# Substitutions at the interface of a minibinder and a Vibrionaceae tail assembly protein

The target was a tail assembly protein G domain-containing protein from Vibrionaceae.

Target sequence: MSYLKTKTLTIGDQSFTLSEFTALDRLRDLQYATQYPTLEKPASDASDAEKLEYGIKMETLTLDQVSHSIALSLAHTCQQIEDGSVDALQAMVKEQWPNRSVNEAYEALKALNMPAQVEPSDDKSDESSEAMTLEK

Starting minibinder: NGFVIDVSKLKRLAREDPEELLNEAVEFIRAGNIAGLTVALAFYSDVASLDELKEFLRRITRKARKYLTHMKSMVINVMTHILRGKQ

Folding the sequences together gives this model.
């Protein structure tokens, strides 16, 4: 139903429809992000295995956040599983989608959530020079 | 290839050839390999000053710009974590 922009993706031989976030979805996703544990960078003399484990933990937390965002979106439309809860959809995304499909879906979701843009007349994108400055 | 994380190679490049490490980081971003990017930046952070690290991150962002439109939040999150740990 149709307050929300949508985009349909094909993953394997199935179709999944993403929707833009509702106002409440956005807040739920922000709240979910507060549950991320604080990772500590390993000491400079940490083993190669410890450095690799740090990288894996970083990617795992990233996947948890990204899959939650995708699940919030899918919950408006998905009929491929009986339990259409966000938790069940998140588990499906994490366990069944290849990384390329997770990335594609997340980028599509970000595009759906963007407000309509009018090209700035002179592109005051000191943003490219400020790309050195990390943003939240 | 951006799917493989050769930890010994990344450790060596961080000390001995940061230009090539920068190329590896761009490949990790292209491939969506957040774990590899994190490992590469952790090793560089161990040997670089804060100013050198900031410039390295800026150069990665410029070289990977067309791939970052699809991964910007994920990459910025990794970079922020590495900078925070650099104290």
């Amino acid at each position: 139903m149709s307050y929300l922009k949508t985009k349909t993706l094909t993953i394997g031989d199935q179709s999944f429809t993403l929707s833009e976030f509702t106002a409440l979805d956005r807040l739920r996703d922000l709240q979910y992000a507060t549950q991320y544990p604080t990772l500590e960078k390993p000491a400079s003399d940490a083993s190669d295995a410890e450095k690799l484990e740090y990288g894996i933990k970083m990617e795992t937390l990233t996947l948890d956040q990204v899959s939650h965002s995708i699940a919030l979106s899918l919950a408006h439309t998905c009929q491929q599983i009986e339990d259409g809860s966000v938790d069940a959809l998140q588990a499906m995304v994490k366990e069944q989608w290849p990384n390329r499909s997770v990335n594609e879906a997340y980028e599509a979701l970000k595009a759906l959530n963007m407000p309509a843009q009018v090209e700035p007349s002179d592109d005051k994108s000191d943003e490219s020079s400020e790309a050195m400055t990390l943003e939240k | 290839n951006g799917f493989v994380i050769d930890v010994s190679k990344l450790k060596r490049l961080a000390r001995e050839d940061p230009e090539e490490l920068l190329n590896e980081a761009v490949e990790f971003i292209r491939a969506g390999n957040i774990a590899g990017l994190t490992v590469a930046l952790a090793f560089y952070s161990d040997v670089a000053s804060l100013d050198e690290l900031k410039e390295f991150l800026r150069r990665i962002t410029r070289k990977a710009r067309k791939y970052l439109t699809h991964m910007k939040s994920m990459v910025i999150n990794v970079m922020t974590h590495i900078l925070r740990g650099k104290q």

All structures and binding outcomes described here are predictions from modelled interfaces, and none was measured.

## The third helix and its surroundings

The first trial made I34L+M71N. In the binder's third helix, I34 lay against target M58 and E59, while the loop residue M71 only grazed target E107. In this binder, the pair boosted predicted binding, and the variant became the working design. L34 traded M58 for target T62, stayed against E59 and formed a backbone hydrogen bond with it. N71 met target N103, and binder S73 gained contact with target Y106 and a hydrogen bond to E107. The region may have seated more closely, though neither substitution could be credited alone.

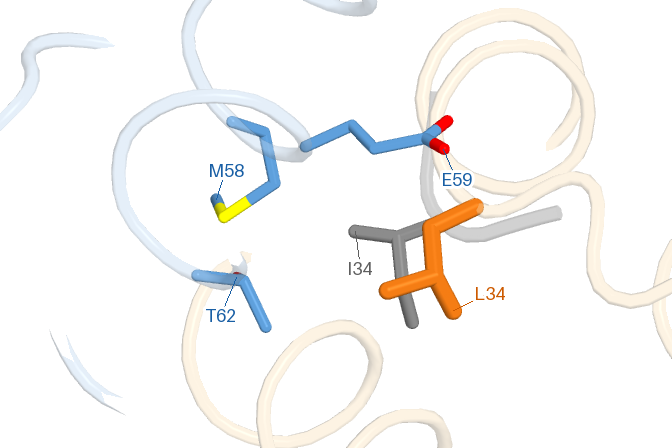
I34L beside target M58, E59 and T62, with the old side chain in gray, the new in orange and target residues in blue. Dashes in these pictures mark polar contacts in a single prediction; only those that persist from model to model count as bonds in the text.

The second trial combined V39T+L57F. V39, in the third helix, touched target L52, whereas L57, in the fourth, had no lasting contact with the target. With these substitutions, recognition was predicted to continue essentially unaltered, and neither was kept. T39 shifted to target K51, and F57 remained out of contact. New contacts elsewhere, including one between binder A35 and target I56, brought no net benefit.

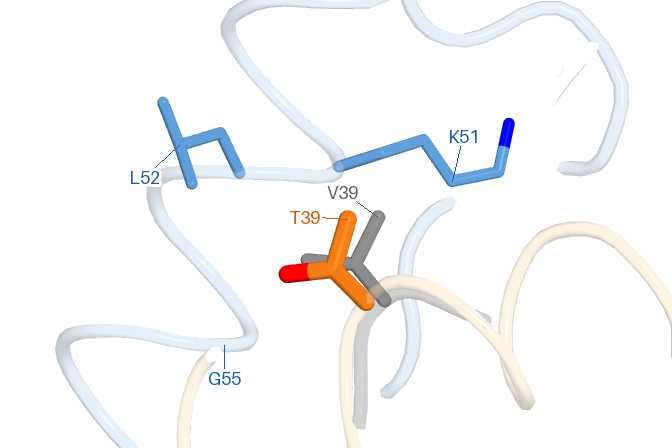
V39T with target K51, L52 and G55.

The third trial, K11S, replaced a lysine in the binder's first helix that formed a salt bridge with target D48. In the model, it left the binder worse at binding the target and was discarded. S11 made no persistent contact, and binder A42, H81 and I82 also lost interactions. Serine is short and uncharged, so the missing ion pair was the likely cause.

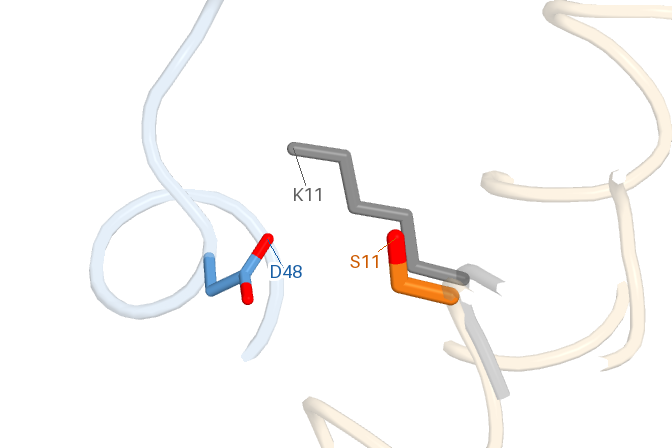
K11S with target D48.

The fourth trial, D46E, lengthened an acidic side chain in the third helix that formed salt bridges with target K41 and K51 and touched S44. For predicted binding it was strongly detrimental, and D46 was retained. E46 kept K51 and S44 but lost the bridge to K41, while binder A42 parted from target K51 and binder I82 from target Y54. Since the charge was unchanged, the extra methylene probably carried the carboxylate beyond the point where both lysines could share it.

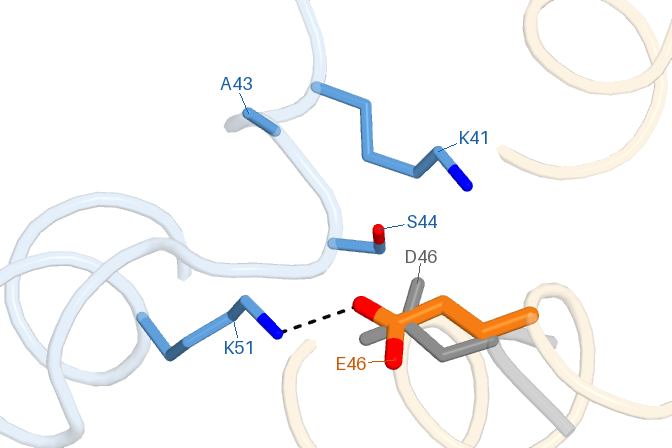
D46E with target K41, A43, S44 and K51.

## The first helix and the margins of the interface

The fifth trial introduced V7F in the first helix, where the valine rested against target D48 and L52. This sharply reduced predicted binding and was not adopted. F7 still reached L52 but no longer D48, and binder I5 and A42 lost contact with target L52 and K51, respectively. The ring may have been too bulky to let its neighbours settle.

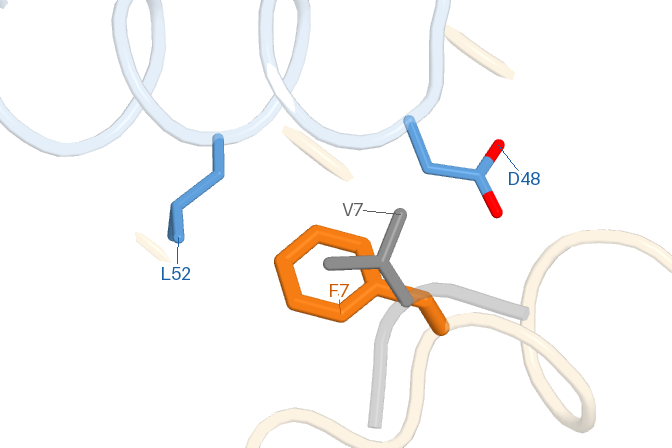
V7F with target D48 and L52.

The sixth trial, V7A+S45T, shortened the same valine and changed a third-helix serine that only brushed target K41. Recognition was expected to stay much the same, and the working design stood. A7 kept D48 but lost L52, and T45 remained marginal. Taken with V7F, this suggested that position 7 tolerated a loss of bulk more readily than a gain.

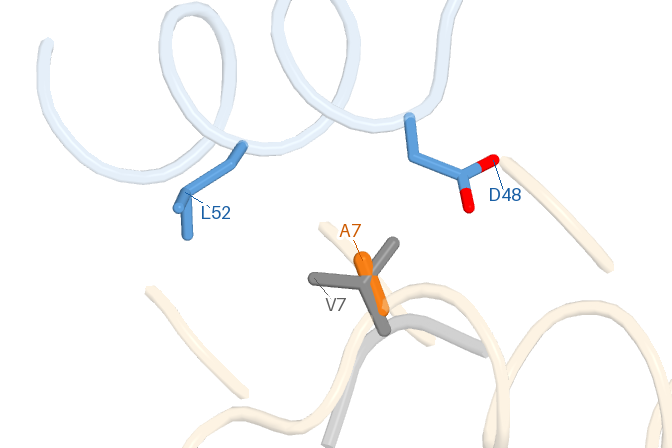
V7A with target D48 and L52.

The seventh trial paired S45A+V78I. S45 lay at the fringe of target K41, and V78, in the fifth helix, sat against target M58. The modelled variant appeared worse at binding and was set aside. Both new residues kept the contacts of the old, but the backbone hydrogen bond between binder G32 and target N99 disappeared. The local contacts did not explain the decline or show which substitution caused it.

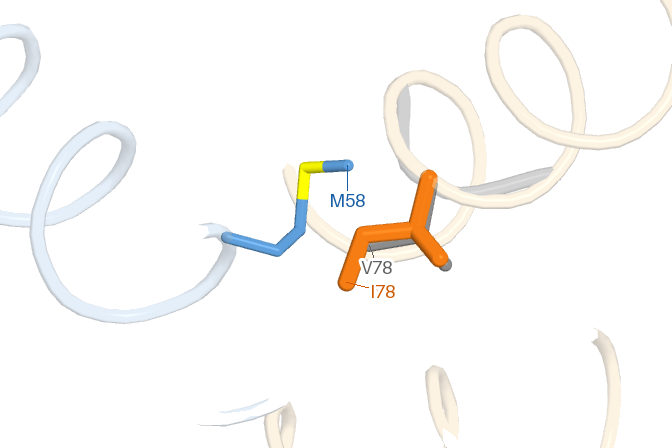
V78I with target M58.

The eighth trial, R58K, exchanged basic residues at a fourth-helix position without stable target contact. As far as predicted binding went, it was neutral and was not carried forward. K58 likewise stayed clear of the target, so the change probably had little to disturb.

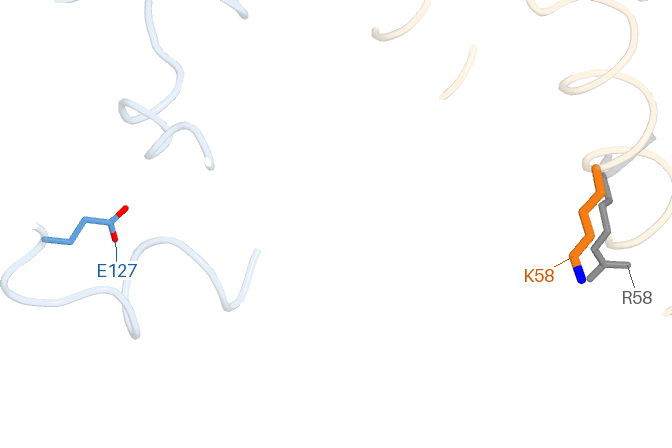
R58K with target E127.

## The target's lysine pair and the binder's fifth helix

The ninth trial made D46K+S73E. D46 bridged target K41 and K51, while S73, in the fifth helix, touched target Y106 and hydrogen-bonded to E107. Together the substitutions greatly reduced predicted binding and were rejected. The variant could not be placed reliably on the target. Each substitution would set like charges together, lysine by the lysines and glutamate by E107, so either or both could have been responsible.

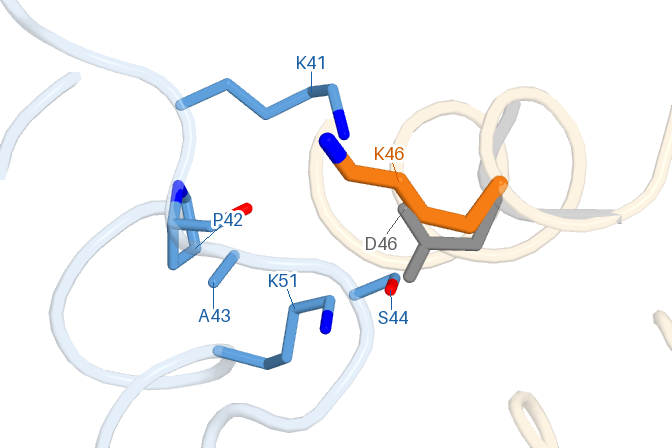
D46K, laid onto the earlier design's pose, with target K41, P42, A43, S44 and K51.

The tenth trial, M74I, concerned a fifth-helix methionine that spread across target T62, V66, V102, N103 and Y106. Recognition was predicted to improve, and M74I joined the working design. I74 touched only T62 and Y106. The shorter contact list did not itself explain the gain, but a compact, branched side chain may have fitted this largely nonpolar site with less strain than the long, flexible methionine.

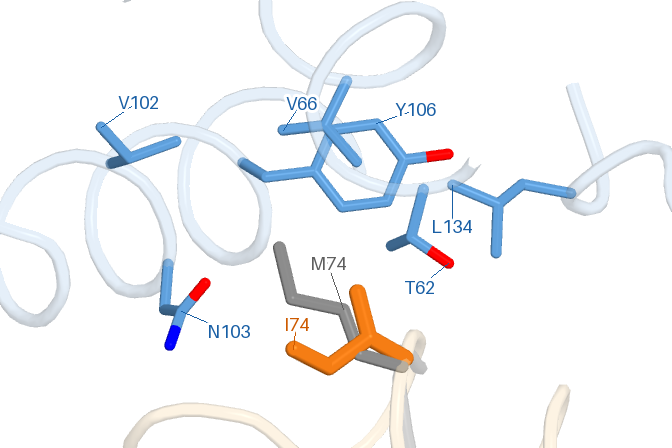
M74I with target T62, V66, V102, N103, Y106 and L134.

The eleventh trial combined F43L+D46Q in the third helix. F43 lay against target K51, one of the lysines paired with D46. In the model, the binder became far worse at binding, and neither substitution was kept. No dependable arrangement of the complex emerged. Glutamine lacks the charge needed for salt bridges, a plausible cause, although the loss of the aromatic ring may also have mattered.

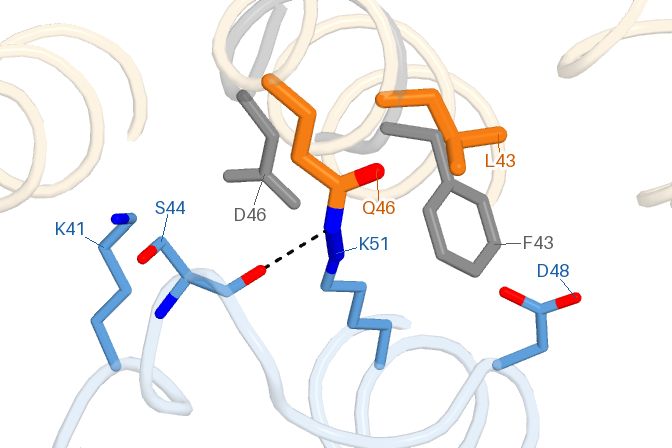
F43L+D46Q with target K41, S44, D48 and K51.

The twelfth trial, I74V, trimmed the isoleucine that met target T62 and Y106. Its computed effect on binding was neutral, and I74 stayed. V74 held T62 but lost Y106, while binder H70 gained contact with target E104. The site thus seemed to accept either β-branched aliphatic residue, and contact with Y106 from this position appeared dispensable.

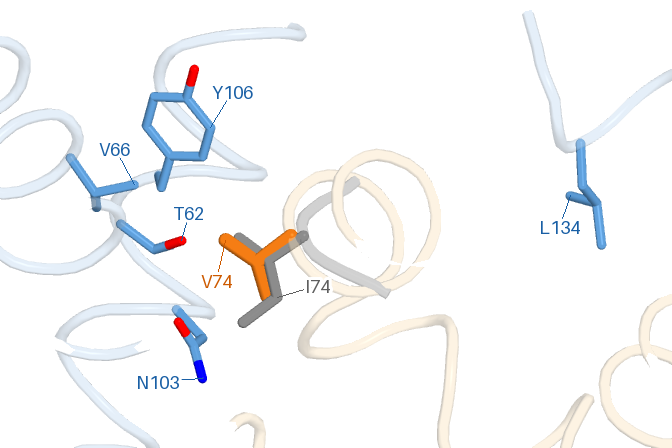
I74V with target T62, V66, N103, Y106 and L134.

## Along the target helix bearing K51 to T62

The thirteenth trial introduced A35P+K72S. A35, in the third helix, lay against target G55 and E59 and made a backbone hydrogen bond to E59. K72, in the fifth, made one to target E107. The pair severely reduced predicted binding and was dropped. The model offered no trustworthy bound position. Proline lacks an amide hydrogen and could have broken the bond to E59, whereas serine can keep a backbone bond. This made A35P the likelier cause, though it was not tested alone.

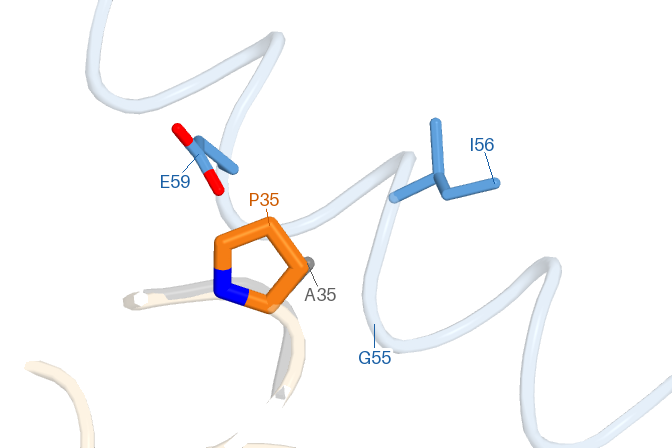
A35P, laid onto the earlier design's pose, with target G55, I56 and E59.

The fourteenth trial, S45D, placed an acid where the binder's serine had skimmed target K41. Recognition was predicted to remain about the same, and the serine was retained. D45 formed a salt bridge with K41, and binder I74 picked up target N103. With K41 already paired to binder D46, a further ion pair at the edge may have added little.

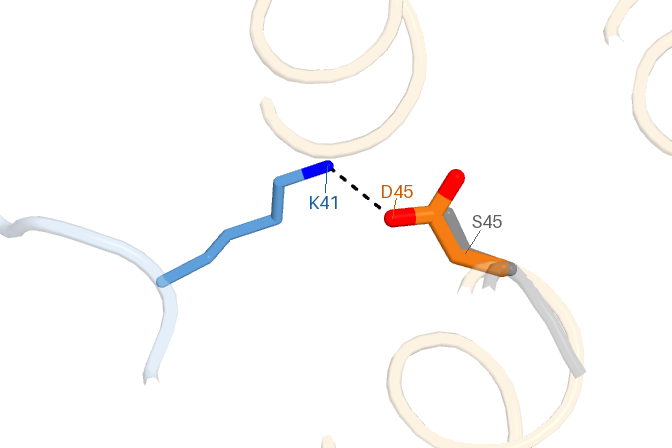
S45D with target K41.

The fifteenth trial, A42V, enlarged a third-helix alanine nestled among target K41, K51 and Y54. The modelled binder appeared worse at binding, so A42 remained. V42 kept K51 and Y54 but lost K41. Despite some new contacts elsewhere, binder H81 lost its hydrogen bond and packing with target L39, and binder I74 left target Y106. The added methyl groups may have shifted the binder enough to loosen its fifth helix.

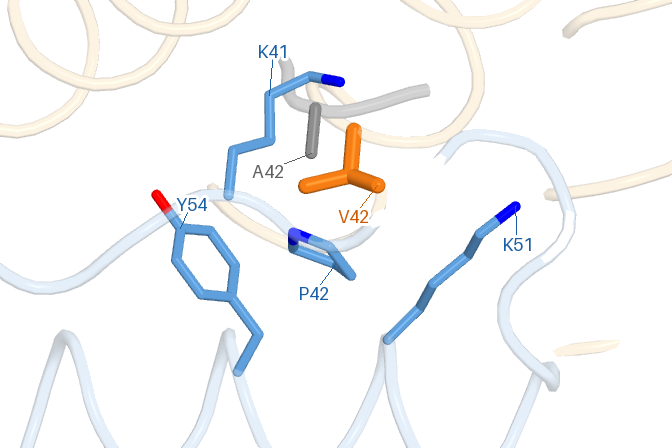
A42V with target K41, P42, K51 and Y54.

The sixteenth trial made K11W+V78F, replacing the lysine paired with target D48 and the valine against target M58. For predicted binding the combination was highly detrimental, and it was discarded. How the variant would sit on the target was uncertain. Tryptophan could not supply the salt bridge, and phenylalanine may have crowded M58, but their effects could not be separated.

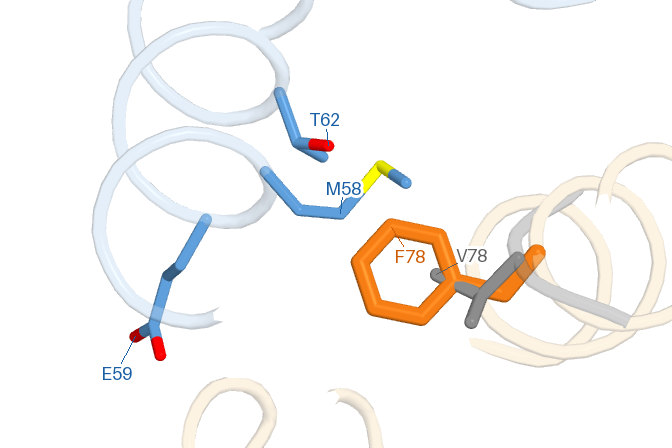
V78F, laid onto the earlier design's pose, with target M58, E59 and T62.

The seventeenth trial paired I5S+K72R. I5, in the binder's opening loop, touched target L52, and K72 bonded through the backbone to target E107. The pair reduced predicted binding and was not adopted. S5 had no lasting contact, whereas R72 preserved both the bond and the positive charge. Lost hydrophobic cover of L52 was therefore the more probable, though unproven, explanation.

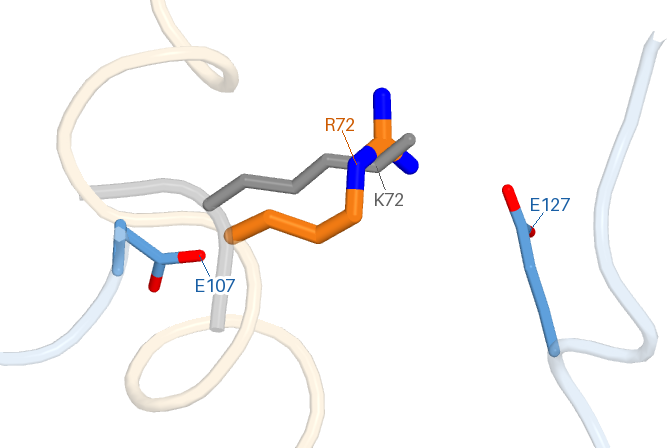
K72R with target E107 and E127.

The eighteenth trial combined A35H+I74F, at the alanine facing target G55 and E59 and the isoleucine touching target T62 and Y106. Recognition was predicted to deteriorate greatly, and the working design was unchanged. The model could not settle on a credible complex. Either ring might have overfilled its site, particularly opposite G55, where the absence of a side chain lets helices approach closely.

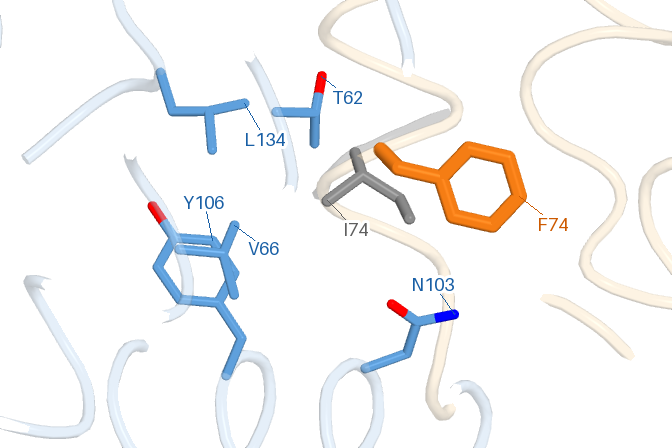
I74F, laid onto the earlier design's pose, with target T62, V66, N103, Y106 and L134.

## The interface as a whole

The best design, from the tenth trial, carried I34L+M71N+M74I. Its interface was modelled with confidence, and it was predicted to bind far better than the starting design.

Final minibinder: NGFVIDVSKLKRLAREDPEELLNEAVEFIRAGNLAGLTVALAFYSDVASLDELKEFLRRITRKARKYLTHNKSIVINVMTHILRGKQ

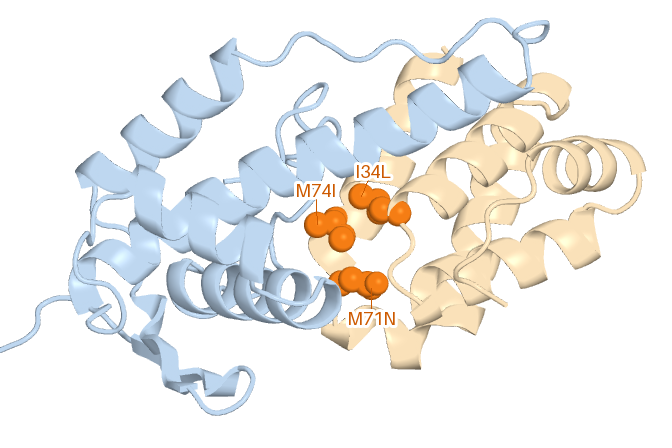
The final complex, with the target in pale blue, the binder in pale orange and side chains that differ from the start as orange spheres.

The predictions favored a closely fitting third helix held by complementary charges. They preferred aspartate at binder position 46, between target K41 and K51, where even glutamate fared much worse, and lysine at position 11, opposite target D48. Alanine suited position 42, beside target Y54, and probably position 35, against target G55 and E59. Binder T38, F43, H81 and I82 completed this surface but were never varied alone.

Elsewhere the models favored modest aliphatic side chains: isoleucine or valine at binder position 74, against target T62, nothing bulky at position 7, and probably isoleucine at 5 and valine at 78, by target L52 and M58. Leucine at 34 and asparagine at 71 were favored as a pair, accompanied by hydrogen bonding from binder S73 to target E107. An extra salt bridge from position 45 offered no predicted gain. On this evidence, the changes to avoid were added bulk at positions 7 and 42, disruption of the salt bridges at 11 and 46 and, less certainly, proline at 35, rings at 35, 74 or 78, and an acid facing target E107.